Student: The target is a DUF2283 domain-containing protein: MEKIKVILNRESNTLDVWFDDAEKEFICEETGDEVILKKDKDNKVIGFEKLNLFADTKVNVPIEVMTT

The starting binder is an antibody Fv: VH: EVQLLESGGGLVQPGGSLRLSCAASGFTVSSPSMSWVRQAPGKGLEWVSSISADRGSTYYADSVKGRFTISRDNSKNTLYLQMNSLRAEDTAVYYCARGPPGSLSHLSPLDVWGQGTTVTVSS VL: QAVLTQPASLSASPGASASLTCTLRSGIGHPTLLYYWYQQKPGSPPQYLLRYSANFSKQQGSGVPSRFSGSKDASANAGILLISGLQSEDEADYYCMITYDQQHVFGGGTKLTVL

Predicted complex (target, then binder):
Amino acid sequence: MEKIKVILNRESNTLDVWFDDAEKEFICEETGDEVILKKDKDNKVIGFEKLNLFADTKVNVPIEVMTT
Amino acid sequence: EVQLLESGGGLVQPGGSLRLSCAASGFTVSSPSMSWVRQAPGKGLEWVSSISADRGSTYYADSVKGRFTISRDNSKNTLYLQMNSLRAEDTAVYYCARGPPGSLSHLSPLDVWGQGTTVTVSS
Amino acid sequence: QAVLTQPASLSASPGASASLTCTLRSGIGHPTLLYYWYQQKPGSPPQYLLRYSANFSKQQGSGVPSRFSGSKDASANAGILLISGLQSEDEADYYCMITYDQQHVFGGGTKLTVL
Repeated sequence: MEKIKVILNRESNTLDVWFDDAEKEFICEETGDEVILKKDKDNKVIGFEKLNLFADTKVNVPIEVMTT
Repeated sequence: EVQLLESGGGLVQPGGSLRLSCAASGFTVSSPSMSWVRQAPGKGLEWVSSISADRGSTYYADSVKGRFTISRDNSKNTLYLQMNSLRAEDTAVYYCARGPPGSLSHLSPLDVWGQGTTVTVSS
Repeated sequence: QAVLTQPASLSASPGASASLTCTLRSGIGHPTLLYYWYQQKPGSPPQYLLRYSANFSKQQGSGVPSRFSGSKDASANAGILLISGLQSEDEADYYCMITYDQQHVFGGGTKLTVL
């Protein structure tokens, strides 16, 4: 995978981030803070999903992307 | 409004073929994972097949592998299920279902369902 | 043995709570496994209700009332759908689902009757 994919779903109030090919997903792991880790068959983290992202879904919180 | 509408069901003899269609509206059929789920008369739900959003990889239940082919046509915004070598146990209502927008893998929940189309395999 | 086992039927009174169980077959288990729940009324397609994992309250489908919630019974290796304040329109078939072996796997379903 040559890019990091960031997917914001405002309807479901979730944020998905993938560091590798999502089709390598083998297992999900809960972290206890409404974050689900997506792991491949070698137990390597290839992405995560943040649930219940915004406390107030009616407020349009902007997204800023920064690279240095 | 997001909608899914299945068609192409009917009565067919064992060994026959059918192609089911699922017309999508309110979203692009390639942007989420898409699935077919069936329900035999008086029975529960059985997953049949999925196509992923990321690379369009296809996945099949063991009961249909080698006989059924899932595909999509982005120009018609339509999902298909080609069913060959049909058997009596394939008799069911076939539902088209969608993963949430932005779901890349086929392992996502099925958040929107069509009304179903009935396939009857009988001599 | 089925991967997911649900009781075939359950009855409860209006206004009460119903607890629907979805038991995972021994030897197939992961502490972080997500249970998905679907409702199906007669003559209608299924509707996604919610997903639940051990450390979250729920992730709810569009238009699903807040009286639907999920939990987990780790000692019984089971997911649980809780419906509080039962209403007559809650009478339906309820299916649990997991992802297992690169597939969606459904339970056999529970018919909930509200008497």

How does it sit?

Tutor: Structures and outcomes here are computed, so every change in binding is a prediction rather than a measurement. H: and L: mark the binder's heavy and light chains, unprefixed residues are the target's, and numbering is sequential along each chain.

The site is largely acidic. CDR-H2 surrounds Glu23, while H:Leu104 rests on Ile7, Trp18 and Ala22. The light chain hydrogen-bonds to Glu30 and covers nonpolar Ile27, Ile36 and Leu51.

Student: L:Thr32 lies against Glu29 and Glu30. Does L:T32S make a weaker binder?

Tutor: Not weaker, just about equivalent in prediction, so the template, our best design so far, stays. Serine keeps only the Glu29 contact, suggesting threonine's methyl adds little.

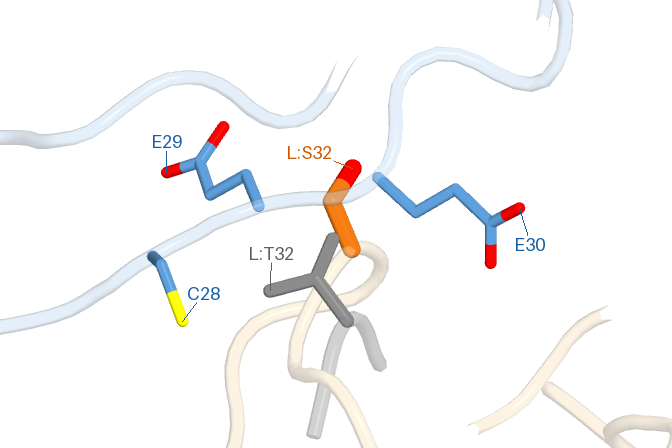
L:T32S beside Glu29 and Glu30, with the old side chain gray, the new orange and target residues blue. Only one of the repeated predictions is pictured each time, with dashes for its possible hydrogen bonds; a bond that most other predictions lack is treated as absent in the text.

Student: Gain, loss or no change from L:T32H, replacing that same threonine?

Tutor: A predicted gain, and this mutant becomes the template. Histidine touches Glu29, and its backbone hydrogen-bonds to Glu30's. L:Leu34 also reaches Glu30, and L:Tyr100 meets Phe26, so the loops may settle better.

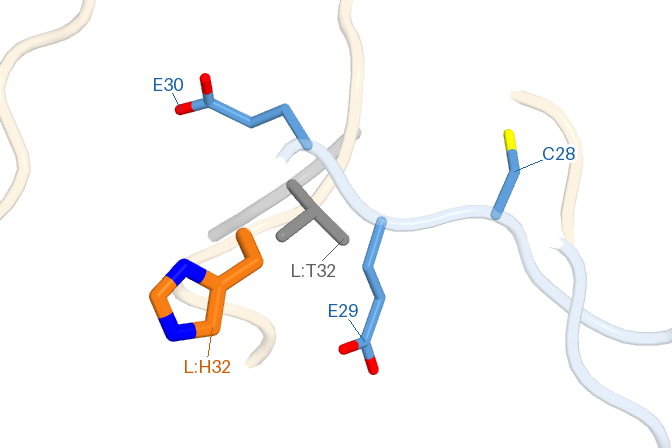
L:T32H beside Cys28, Glu29 and Glu30.

Student: L:Ala54 bonds through its backbone to Glu30. Which way does L:A54K shift affinity?

Tutor: Neither way; predicted affinity is about unchanged, and alanine stays. Lysine keeps the bond and leans on Glu30 and Gly32, but forms no salt bridge.

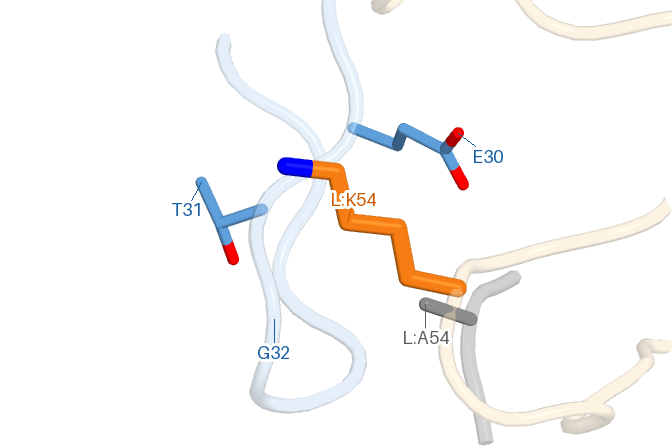
L:A54K beside Glu30, Thr31 and Gly32.

Student: H:Asp54 forms a salt bridge with Lys5. Does H:D54E weaken binding?

Tutor: It is predicted to be about equivalent, so aspartate stays. The longer glutamate only grazes Lys5, suggesting that bridge contributes little.

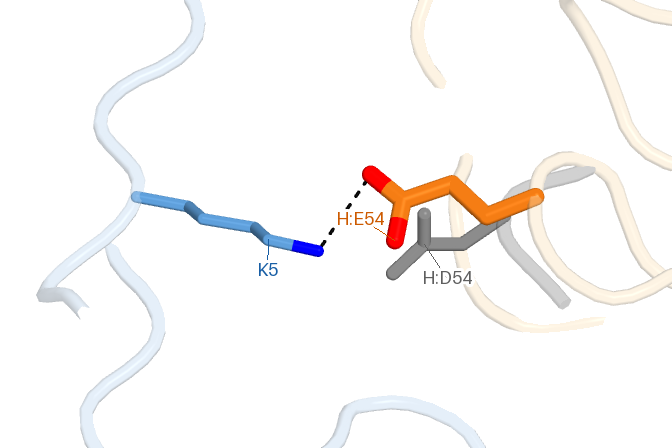
H:D54E beside Lys5.

Student: L:Ser57 touches and hydrogen-bonds to Glu34. Gain, loss or no change from L:S57Y?

Tutor: No real change is predicted, and serine stays. Tyrosine finds no lasting contact, so that bond seems dispensable.

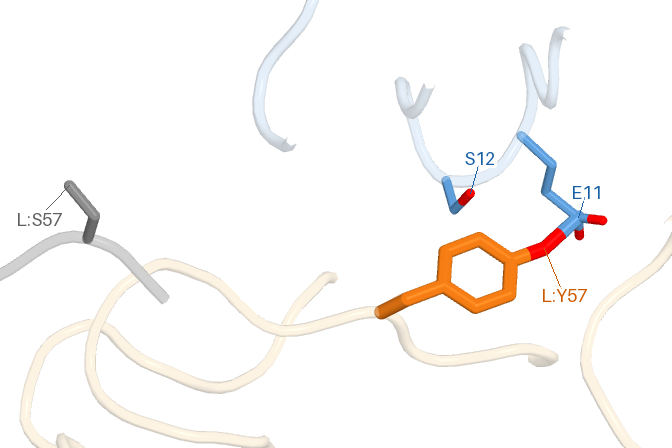
L:S57Y near Glu11 and Ser12, with the old binder laid onto the new pose.

Student: L:Leu34 contacts Cys28, Glu30 and Ile36, and L:Gln102 bonds to Glu25's backbone. Which way does affinity move with L:L34F plus L:Q102W?

Tutor: Downward in prediction, so neither is kept. The mutant cannot be placed reliably on the target. Crowding by the larger rings is possible, but there are no contacts to judge from.

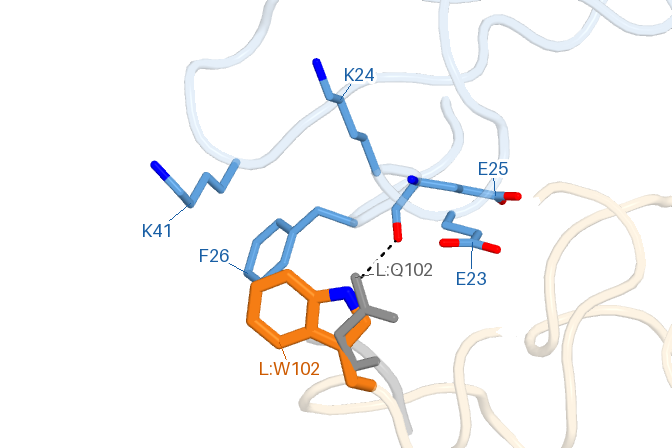
L:Q102W near Lys24, Glu25 and Phe26.

Student: Does replacing that leucine and the alanine bonded to Glu30, with L:L34A and L:A54V, make a weaker binder?

Tutor: Yes, it is predicted weaker, and both are dropped. L:Ala34 loses Cys28 and Ile36, while L:Val54 loses the Glu30 bond. Either loss could be responsible.

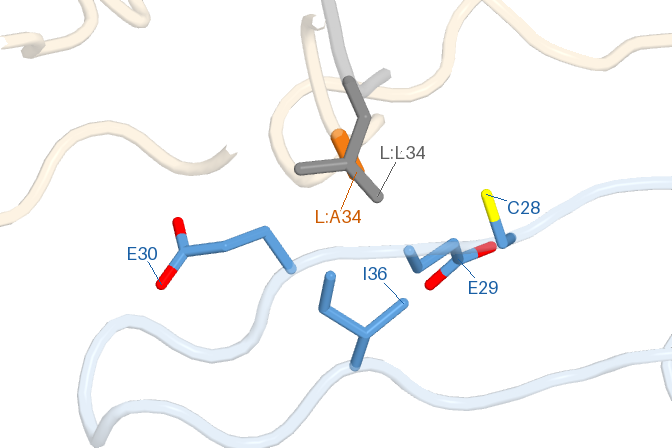
L:L34A beside Cys28, Glu30 and Ile36.

Student: L:Ser53 only brushes Glu30, Glu34 and Leu51. Gain, loss or no change from L:S53V, with L:L34P replacing the same leucine?

Tutor: Essentially no predicted change, so the template stands. Proline retains only Cys28, while valine covers Glu30, Ile36 and Leu51, perhaps making up for the missing leucine.

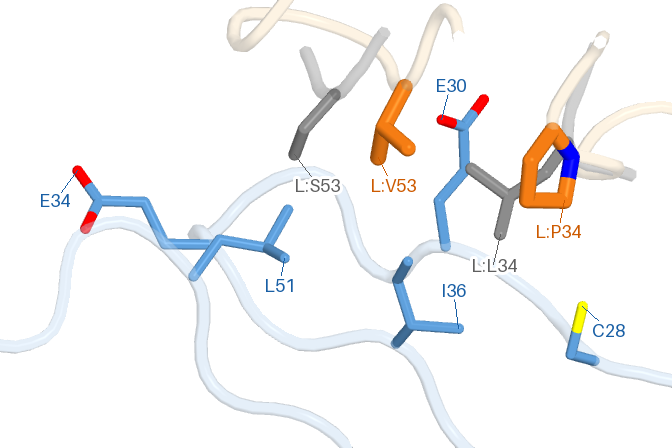
L:L34P and L:S53V beside Cys28, Glu30, Ile36 and Leu51.

Student: H:Leu107 rests against Glu25. Where does H:L107K send affinity?

Tutor: Downward; predicted affinity drops, and leucine stays. Lysine keeps the contact and adds a hydrogen bond to Glu25's backbone, so the contacts don't explain it. Partly burying a charge may be costly.

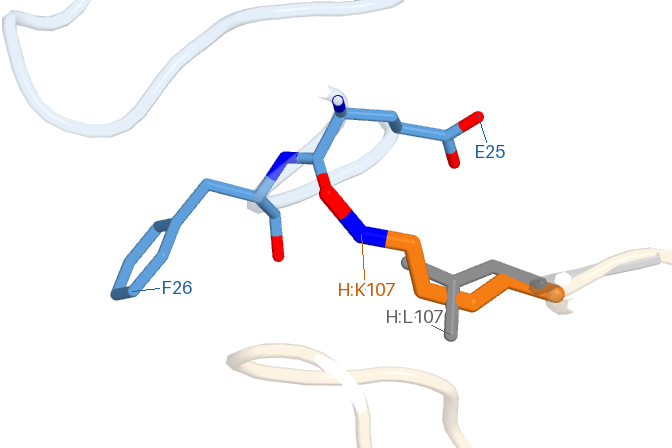
H:L107K beside Glu25 and Phe26.

Student: H:Arg98 has no persistent target contact, and L:Ser53 only glancing ones. Do H:R98N and L:S53V weaken binding?

Tutor: They strengthen predicted binding, in fact, and both enter the template. Valine nestles against Ile36 and Leu51, a plausible hydrophobic match. H:Asn98 stays off the target but could act indirectly, as H:Ser57 and H:His106 now press on Glu23. Neither mutation earns the credit alone.

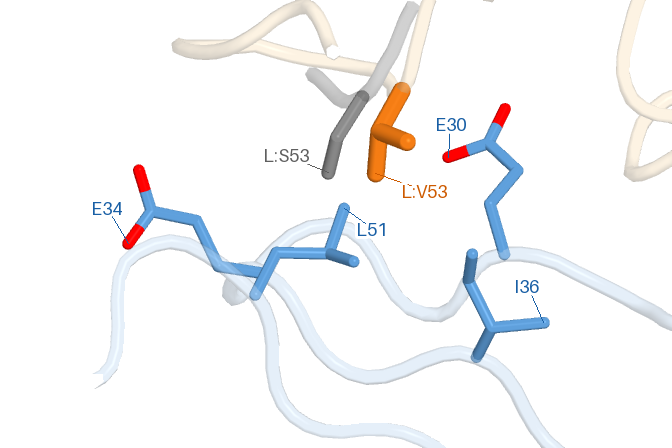
L:S53V beside Ile36 and Leu51.

Student: H:Pro101 bonds through its backbone to Asn9, and L:Val53 covers Ile36 and Leu51. Gain, loss or no change from H:P101N with L:V53N?

Tutor: A predicted loss, so neither is kept. The Asn9 bond survives, but polar L:Asn53 leaves the nonpolar patch. That may be the cause, though it isn't isolated.

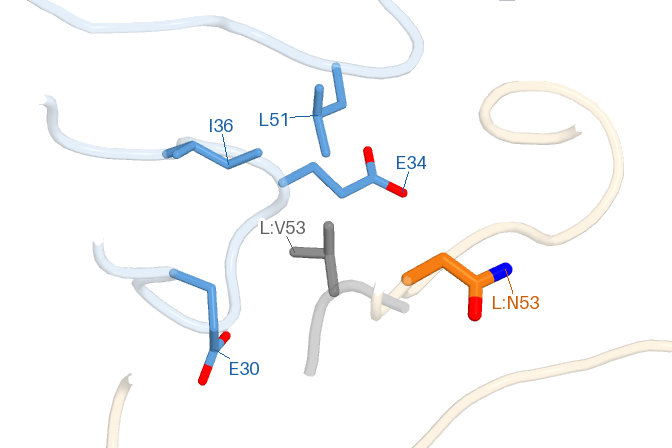
L:V53N beside Ile36 and Leu51.

Student: H:Gly102 skims Ile7. Which way does H:G102W shift affinity?

Tutor: Neither way appreciably in prediction, so glycine stays. Tryptophan lies against Asn9; there seems to be room for bulk, but little reward.

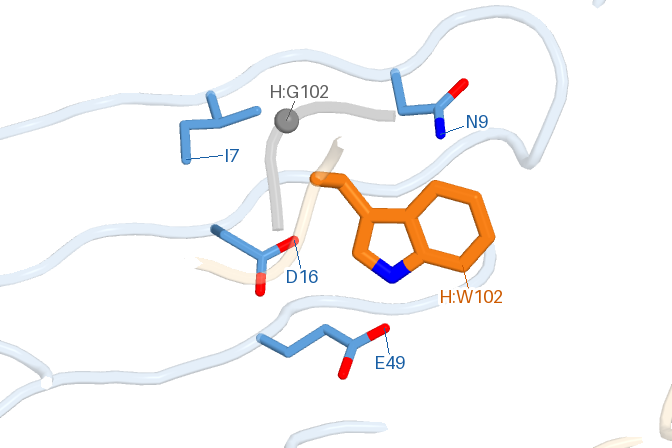
H:G102W beside Ile7 and Asn9.

Student: L:His32 touches Glu29 and shares a backbone hydrogen bond with Glu30. Does L:H32S make a weaker binder?

Tutor: A stronger one is predicted, and it becomes the template. Serine makes the same contacts, so they don't explain the gain. Serine merely matched threonine earlier, when it lacked that bond, so the surrounding sequence may matter.

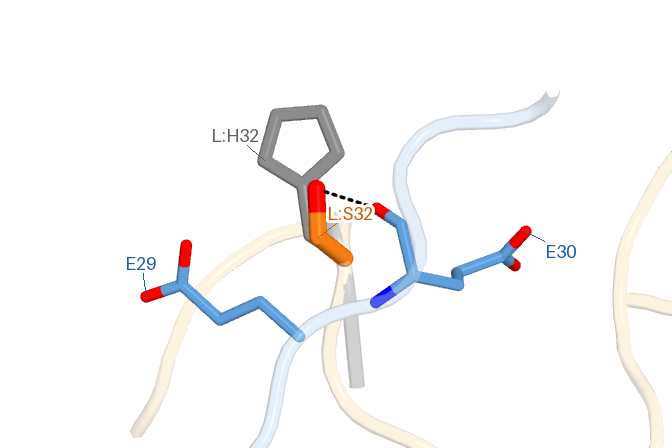
L:H32S beside Glu29 and Glu30.

Student: L:Leu34 still meets Cys28, Glu30 and Ile36. Gain, loss or no change from L:L34P alone?

Tutor: A large predicted loss, so leucine stays. Proline holds only Cys28, L:Asn55 loses its bond to Gly32, and L:Phe56 leaves Leu51 and Asn52. Shorter and lacking a backbone NH, proline may unsettle the neighbouring loop. Earlier, introducing L:Val53 alongside it may have masked the cost.

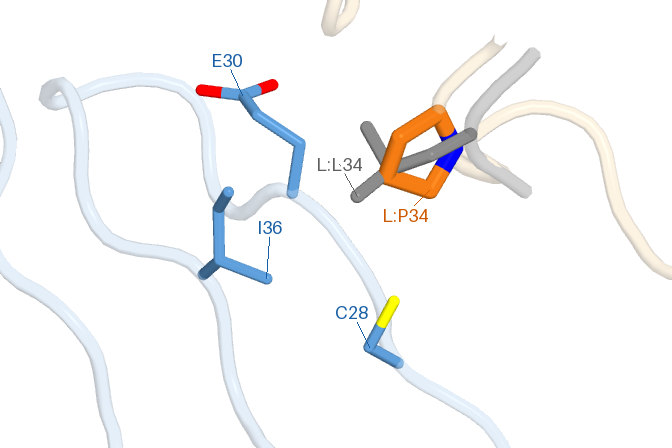
L:L34P beside Cys28, Glu30 and Ile36.

Student: H:Pro100 makes no consistent target contact. Where does H:P100V take affinity?

Tutor: Downward in prediction, and proline stays. Valine just brushes Asn9 and Ser12, while CDR-H2 loses contacts with Asp21 and Ala22. CDR-H3 gains hydrogen bonds, but proline's hold on loop shape may matter more.

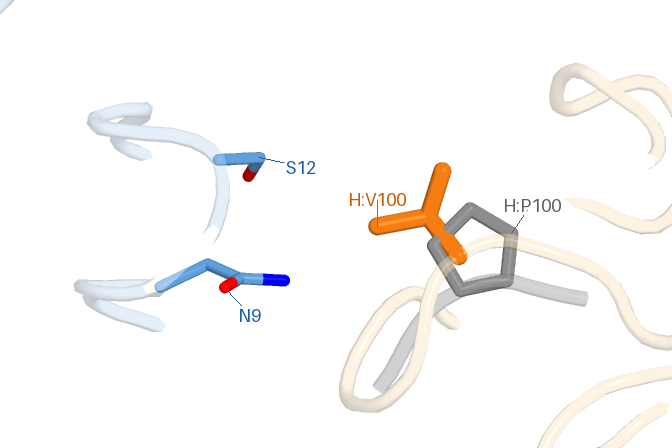
H:P100V beside Asn9 and Ser12.

Student: L:Ser32 contacts Glu29 and Glu30, and L:Phe56 lies on Glu34, Leu51 and Asn52. Do L:S32K and L:F56Y weaken binding?

Tutor: No, predicted binding is stronger, and both join the template. Lysine keeps serine's contacts; tyrosine keeps Leu51 and Asn52 but loses Glu34. Positive charge may suit the nearby glutamates, but L:Lys32 shows no salt bridge, and the mutations' effects can't be separated.

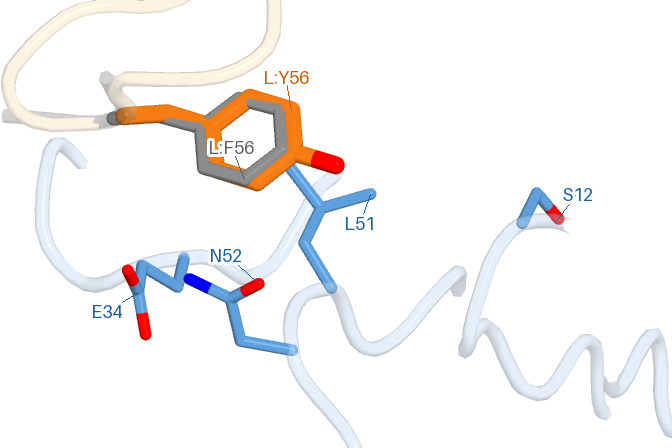
L:F56Y beside Glu34, Leu51 and Asn52.

Student: L:Lys32 holds Glu29 and Glu30, and L:Asn55 bonds to Gly32's backbone. Gain, loss or no change from L:K32T with L:N55G?

Tutor: A predicted loss, so the template stands. Threonine preserves lysine's contacts, while glycine loses the bond and scarcely reaches Glu34. The missing bond, a looser loop or the lost charge could each contribute.

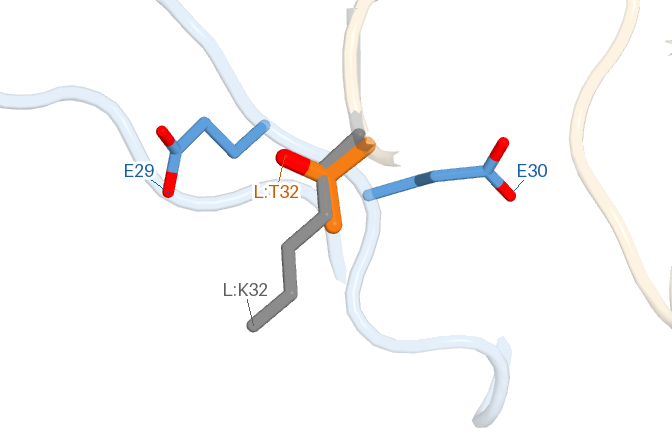
L:K32T beside Glu29 and Glu30.

Student: Which design comes out best overall?

Tutor: The one carrying H:R98N, L:T32K, L:S53V and L:F56Y relative to the start: VH: EVQLLESGGGLVQPGGSLRLSCAASGFTVSSPSMSWVRQAPGKGLEWVSSISADRGSTYYADSVKGRFTISRDNSKNTLYLQMNSLRAEDTAVYYCANGPPGSLSHLSPLDVWGQGTTVTVSS VL: QAVLTQPASLSASPGASASLTCTLRSGIGHPKLLYYWYQQKPGSPPQYLLRYVANYSKQQGSGVPSRFSGSKDASANAGILLISGLQSEDEADYYCMITYDQQHVFGGGTKLTVL

It is predicted to bind far better than the starting design, with a confidently modelled interface.

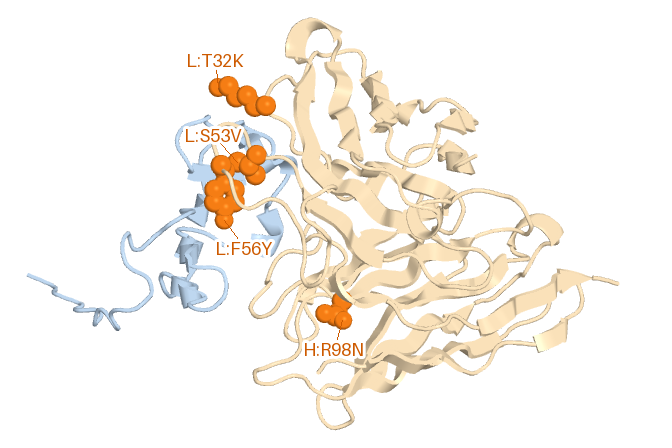
The whole final complex, target pale blue and binder pale orange, with side chains that differ from the start as orange spheres.

Student: What does this target want from a binder?

Tutor: The predictions favor aliphatic side chains by Ile36 and Leu51: most clearly L:Leu34, and probably L:Val53. Around them sit aromatic L:Tyr56 on Leu51 and Asn52, polar L:Asn55 bonded to Gly32, and backbone bonds from L:Lys32 and L:Ala54 to Glu30.

The modelled interface also rests on positions never varied. The hydroxyl-bearing H:Ser52, H:Ser57, H:Tyr59 and H:Ser105 bond to Glu23 or Glu25, hydrophobic H:Leu104 covers Ile7 and Trp18, and L:Arg51 and L:Lys72 form salt bridges with Glu49 and Glu30 respectively.

The predictions argue against proline in place of L:Leu34, valine in place of H:Pro100, and probably polar replacements for L:Val53. They also caution against adding positive charge simply because the site is acidic: beside Glu25, H:Leu107 fares better than lysine.